Design review: a 63-residue minibinder for a Crp-like helix-turn-helix protein

The target was a Crp-like helix-turn-helix domain-containing protein from Eubacteriales.

Target sequence: MTLTDSSLRYLLAIHHLAQQSTEVSSLALAQAMGVTKPSVTSILTSLMKQGVIVRRRYGKIYITDRGVLYARYYDELVEKILQHFPLAGEGFTPEECYSAAVAMAVSLPAREIDEKCESLYGEDCREGS

Starting binder: MSAAFRRFASRFPHFLRSYEGEERLLAIGFLLLLFAERNGLSSEEAKEEFRRYVREVREEERR

All structures and effects on binding described here were computed, and none has been tested by experiment.

Mutant 1. For the Y19N, R38N variant, predicted binding was far worse than for the starting design, the first incumbent. In a binder loop, Y19 had lain against target H84 and F85 and hydrogen-bonded to the H84 backbone. On helix 3, R38 had bonded to the target's G91 backbone, rested on F92 and formed a salt bridge with E96. Asparagine is probably too short for either role, but the mutant had no reliable pose and neither replacement could be blamed alone.

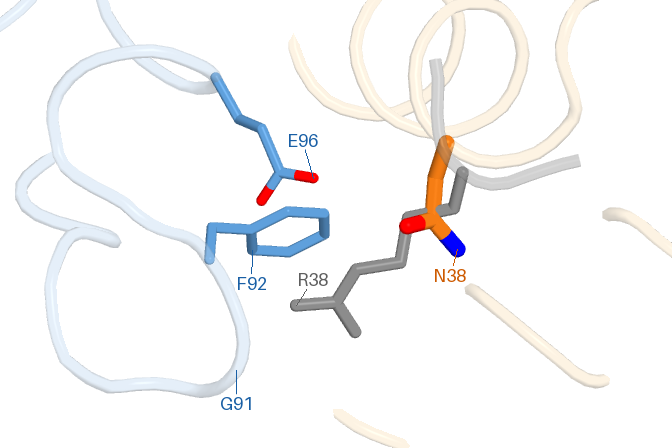
R38N near target G91, F92 and E96, with the old side chain gray, the new one orange and target residues blue. In every panel, a dashed line is a polar contact in that particular model; some don't hold up in repeat predictions, and the text doesn't count them.

Mutant 2. With F30Y, the binder was predicted to hold the target about as firmly as before. F30, on helix 3, sat among target I81, F85, L87, C97, A100, A101 and M104. Tyrosine kept nearly all that packing and hydrogen-bonded to the C97 backbone, perhaps just repaying the cost of burying a hydroxyl. The incumbent stayed.

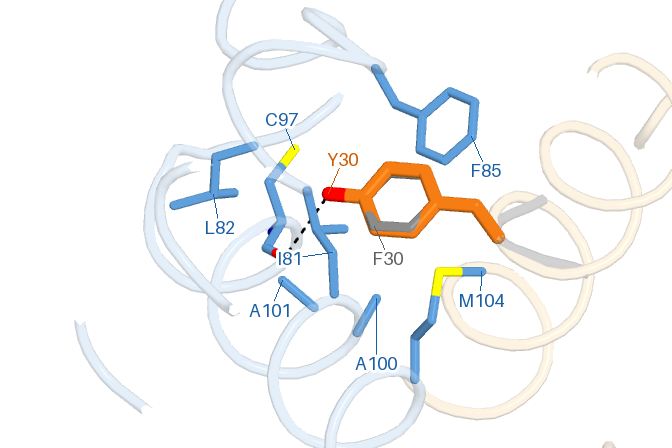
F30Y among target I81, F85, C97, A100, A101 and M104.

Mutant 3. The binder bearing F8L was predicted to engage the target far less tightly than the incumbent. F8, on helix 1, had packed against target F92, which leucine only grazed. A new contact between binder E37 and target S99 did not compensate, suggesting that the size and flat face of the ring mattered.

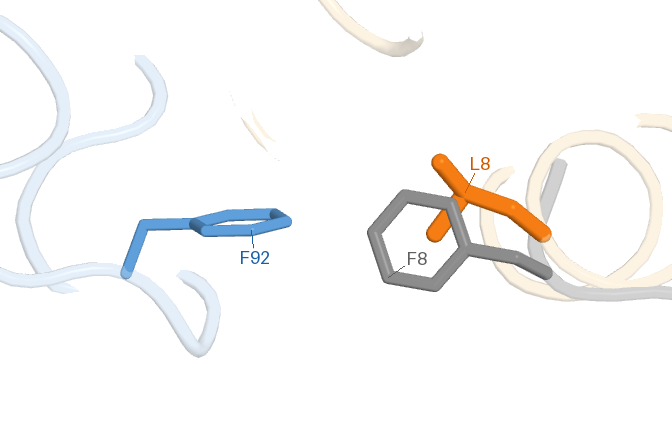
F8L beside target F92.

Mutant 4. For the F30Y, E37D variant, modelled binding was essentially unchanged, and the pair was not kept. Y30 again bonded to the target's C97 backbone. On helix 3, E37 had leaned on target E96, whereas the shorter aspartate merely placed a like charge nearby. Binder K47 gained target S107, while binder L34 lost C97. Neither acid seemed to offer much beside an acidic neighbor.

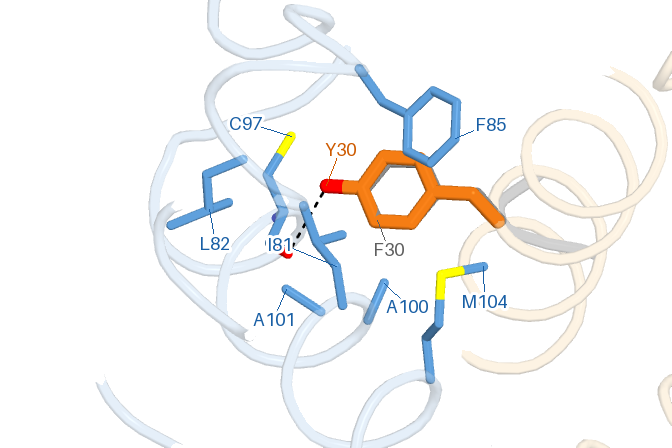
F30Y with target I81, L82, F85, C97, A100, A101 and M104.

Mutant 5. With L26F and L34F, the binder was expected to hold the target much less firmly. Both leucines lay on helix 3, L26 against target F85 and L34 against F92, E96, C97 and A100. No dependable pose emerged. An added ring may have crowded the interface, though this pair could not show which one.

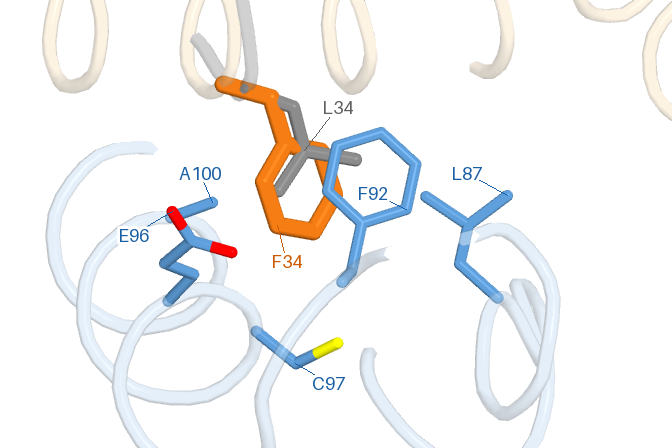
L34F near target L87, F92, E96, C97 and A100.

Mutant 6. The binder bearing E44H was predicted to engage the target about as tightly as the incumbent, which remained in place. E44, on helix 4, had sat near the like charge of target D5, and histidine made no lasting contact. Removing that apparent repulsion brought no benefit, perhaps because water already screened it.

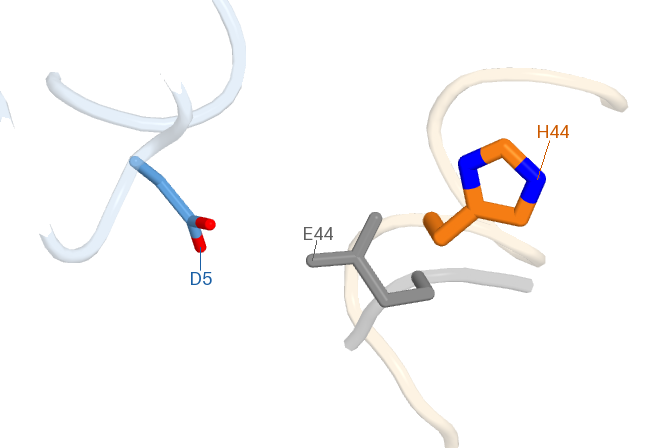
E44H near target D5.

Mutant 7. For the L26E, A27R variant, computed binding was much worse. These neighbors on helix 3 had both packed against target F85, and the mutant could not be placed with confidence. Charged groups make poor partners for a covered nonpolar surface, and arginine needs far more room than alanine, so either replacement could have been responsible.

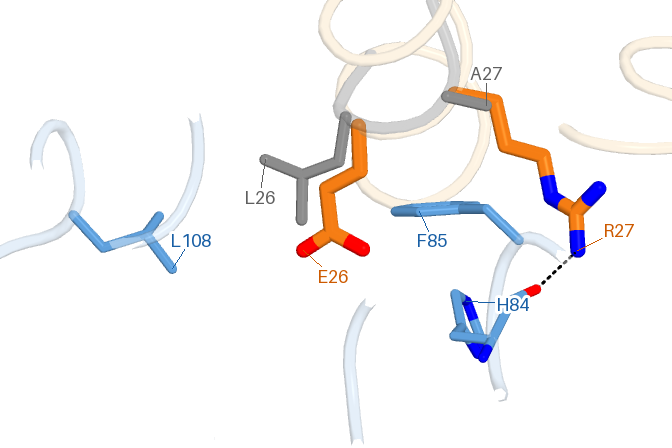
L26E and A27R near target H84, F85 and L108.

Mutant 8. With R38P, the binder was predicted to hold the target less firmly. Proline kept none of the arginine's contacts with target G91, F92 and E96, and binder E37 also came away from E96. The lost salt bridge and hydrogen bond were a likely cause, although proline may also have distorted helix 3.

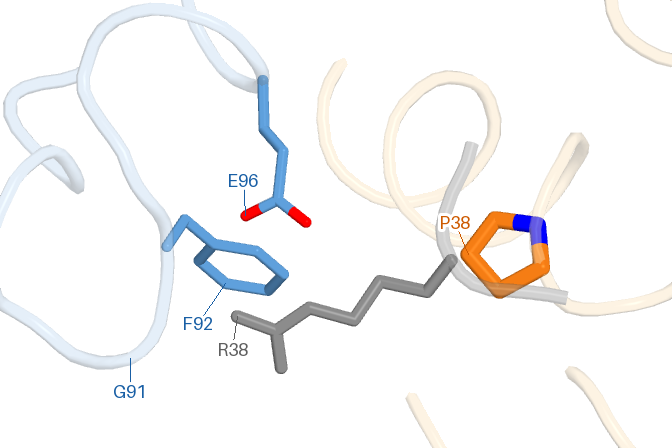
R38P near target G91, F92 and E96.

Mutant 9. The binder bearing L31A and E44F was expected to engage the target far less tightly than the incumbent. L31, on helix 3, had only brushed target L87 and F92. Neither new residue made steady contact, and binder L26 lost target F85. Such small changes hardly explained the drop. L31 may have supported the binder's own packing, but the replacements were not separated.

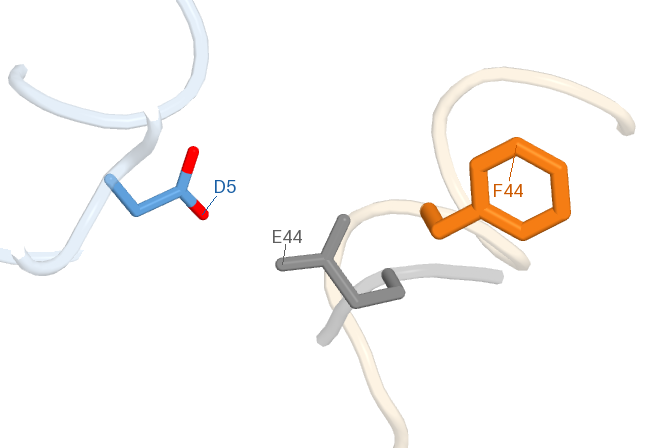
E44F near target D5.

Mutant 10. For the F30Y, E37L variant, predicted binding was better, and it became the incumbent. Y30 made its bond to the target's C97 backbone. L37 packed against target S99 and A100, where glutamate had leaned on E96, and binder L31 settled onto target F92. Since F30Y alone had been neutral, the gain probably came from leucine, alone or in concert with tyrosine, replacing an ill-matched charge with nonpolar packing.

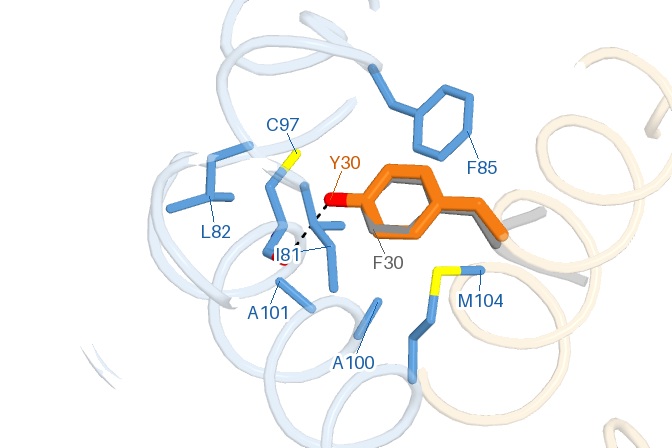
F30Y surrounded by target I81, F85, C97, A100, A101 and M104.

Mutant 11. With F8M and L34D, the binder was predicted to hold the target far less firmly than the new incumbent, and no trustworthy pose was found. Methionine removed the ring that had met target F92. Aspartate put a negative charge where leucine had packed against target F92, A100 and the acidic E96. Both were plausible liabilities.

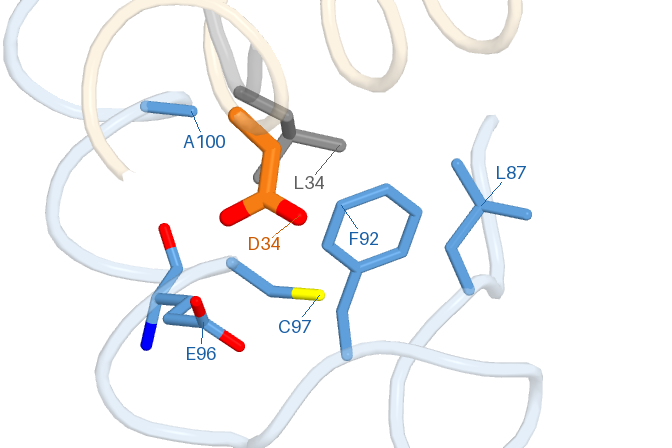
L34D, laid onto the earlier design's pose, near target L87, F92, E96, C97 and A100.

Mutant 12. The binder bearing F15Y was predicted to engage the target more tightly than the incumbent, and took its place. On helix 2, tyrosine packed against target F85 and L87 as phenylalanine had, with no new hydrogen bond to the target. Elsewhere, binder F12 and L34 gained target L87, and binder F50 reached L108. The benefit may therefore have come indirectly, through closer seating of the binder.

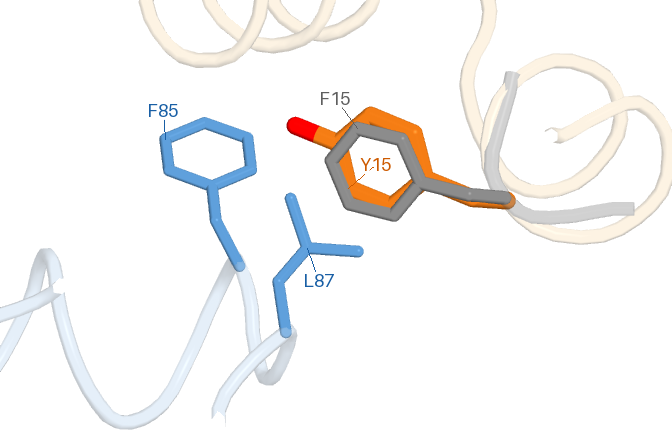
F15Y beside target F85 and L87.

Mutant 13. For the F8V variant, modelled binding was far worse. Valine made no steady contact with the target, giving up F92. Binder F35 picked up F92 and binder L31 met L87, while binder K47 lost target V106. As with leucine, a smaller aliphatic side chain apparently could not stand in for the ring.

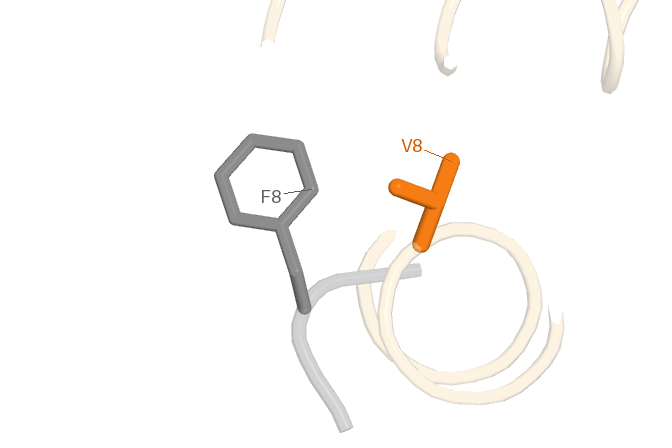
F8V, with the old binder laid onto the new pose and no target residue close enough to be drawn.

Mutant 14. With Y30M and R38D, the binder was expected to hold the target much less firmly. M30 kept most of the tyrosine's packing but lost target L87 and the C97 backbone bond. D38 gave up the arginine's contacts and faced target E96 with a like charge. Binder F12, L34 and F50 each shed a contact, although L31 gained target L87. The charge reversal was a natural suspect, but its share was not isolated.

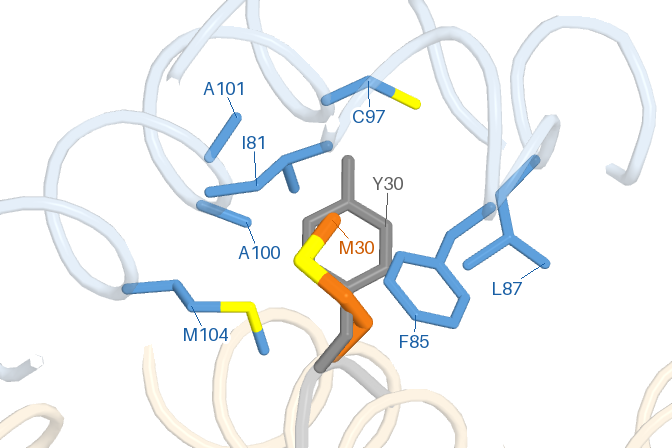
Y30M among target I81, F85, L87, C97, A100, A101 and M104.

Mutant 15. The binder bearing L26F was predicted to engage the target about as tightly as the incumbent, and was not carried forward. Phenylalanine kept the leucine's contacts with target F85 and M104 and added L108, while binder S43 packed against target D5. The position had room for a ring but gained nothing from it, which cast suspicion on L34F in mutant 5.

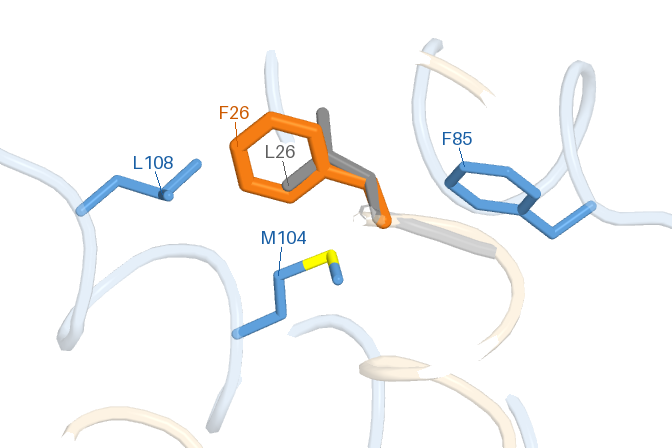
L26F beside target F85, M104 and L108.

Mutant 16. For the S43Q, K47L variant, computed binding was far worse. On helix 4, S43 had only skimmed target D5 in the incumbent, and glutamine made no stable contact. K47 had formed a salt bridge with D5 and lain along target A103 and V106, whereas leucine just grazed A103. Binder F50 also lost target L108. Losing the lysine probably contributed, though S43Q could not be cleared.

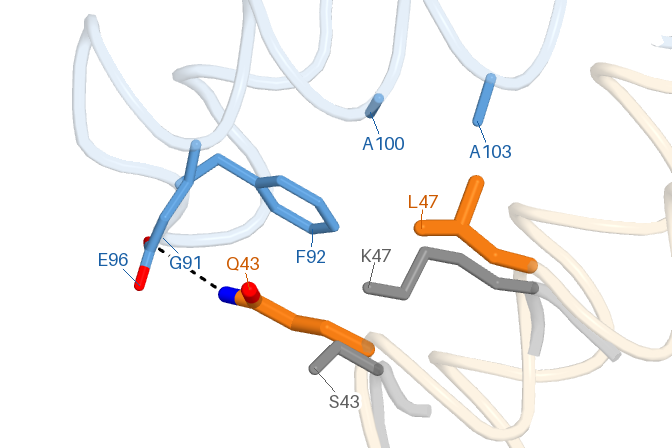
K47L and S43Q, with the old binder laid onto the new pose, shown with target G91, F92, E96, A100 and A103.

Mutant 17. With L34F, the binder was predicted to hold the target far less firmly. The ring met the same target residues as leucine: L87, F92, E96, C97 and A100. Around it, however, binder F12 lost target L87, L37 lost S99, and K47 no longer packed against D5. The extra bulk seemed to wedge the surfaces apart, so keeping local contacts did not guarantee a good fit.

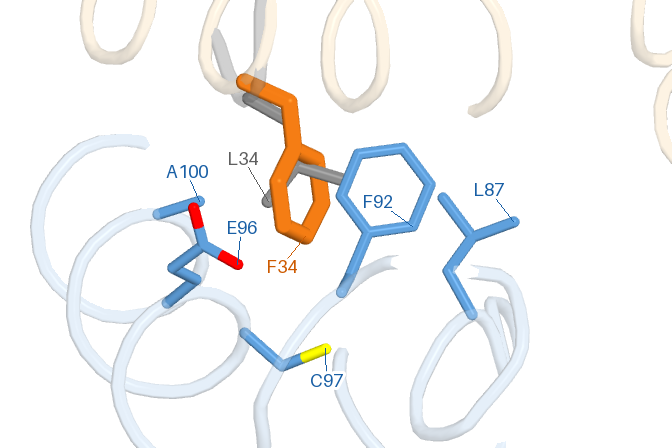
L34F among target L87, F92, E96, C97 and A100.

Mutant 18. The binder bearing K47T was expected to engage the target less tightly than the incumbent. Threonine lost the salt bridge and came only within glancing distance of target D5, A103, V106 and S107. Binder L33 gained target A100, but L26 lost M104 and F50 lost L108. This single replacement suggested that the lysine's reach and charge helped secure helix 4.

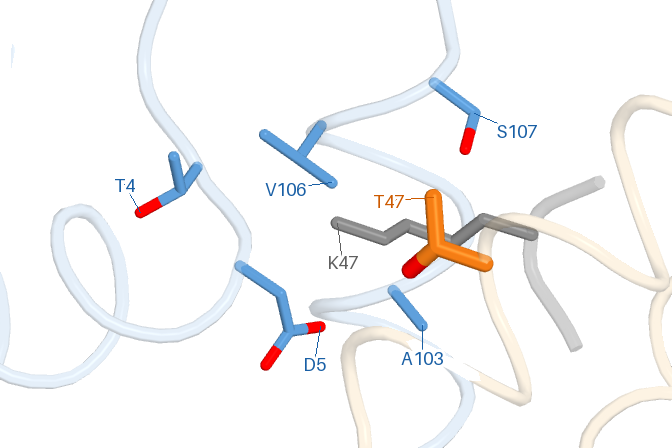
K47T near target T4, D5, A103, V106 and S107.

Mutant 19. For the L34K variant, predicted binding was far worse. Of the leucine's contacts, lysine retained only a faint touch on target L87, and it formed no salt bridge with E96. Binder F8 and F12 both lost target F92, and F12 lost L87, although L26 gained L108. A charged side chain apparently could not fill this largely nonpolar site, and the surrounding packing came undone.

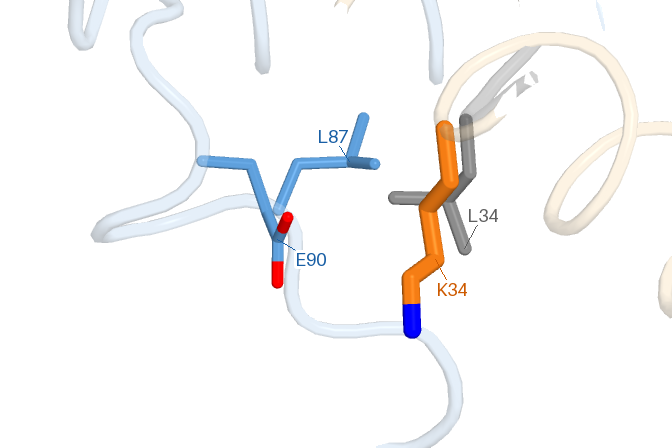
L34K, with the old binder laid onto the new pose, near target L87 and E90.

The best design overall was mutant 12, which carried F15Y, F30Y and E37L. It was predicted to bind far better than the starting design, and its interface was modelled with confidence.

Final binder: MSAAFRRFASRFPHYLRSYEGEERLLAIGYLLLLFALRNGLSSEEAKEEFRRYVREVREEERR

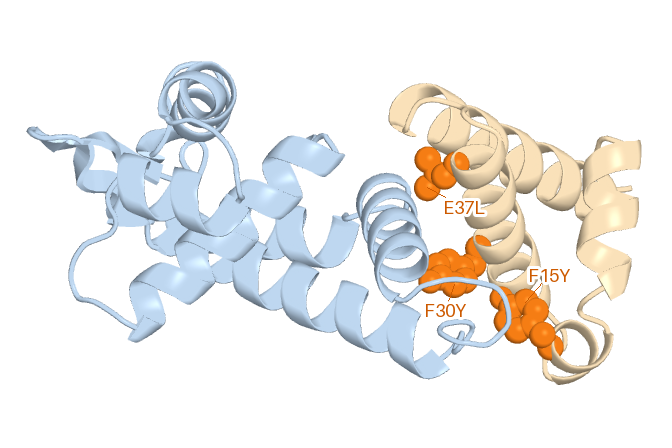
The final complex, with the target pale blue, the binder pale orange and side chains that differ from the start as orange spheres.

The predictions favored a binder that closely covered the target's nonpolar surface, from F85, L87 and F92 across to A100 and M104. Helix 3 carried most of that interface. It worked with an aromatic residue at binder position 30, where phenylalanine and tyrosine were comparable, and with leucine at 34, where both a ring and a lysine were costly. Leucine was preferred to an acid at 37, opposite target S99 and A100, and position 26 accepted leucine or phenylalanine. Outside that helix, the models favored phenylalanine at 8 against target F92 and tyrosine at 15 against F85 and L87.

Long, positively charged side chains were favored at the acidic margins, with binder R38 paired to target E96 and binder K47 to target D5. Binder F12, Y19, A27, L31, L33 and F50 also lined the final interface, but none was replaced on its own, so keeping them was the cautious choice. Position 44 tolerated histidine without gain. The predictions argued against shrinking F8, adding bulk or charge at 34, putting proline at 38 and giving up either salt bridge.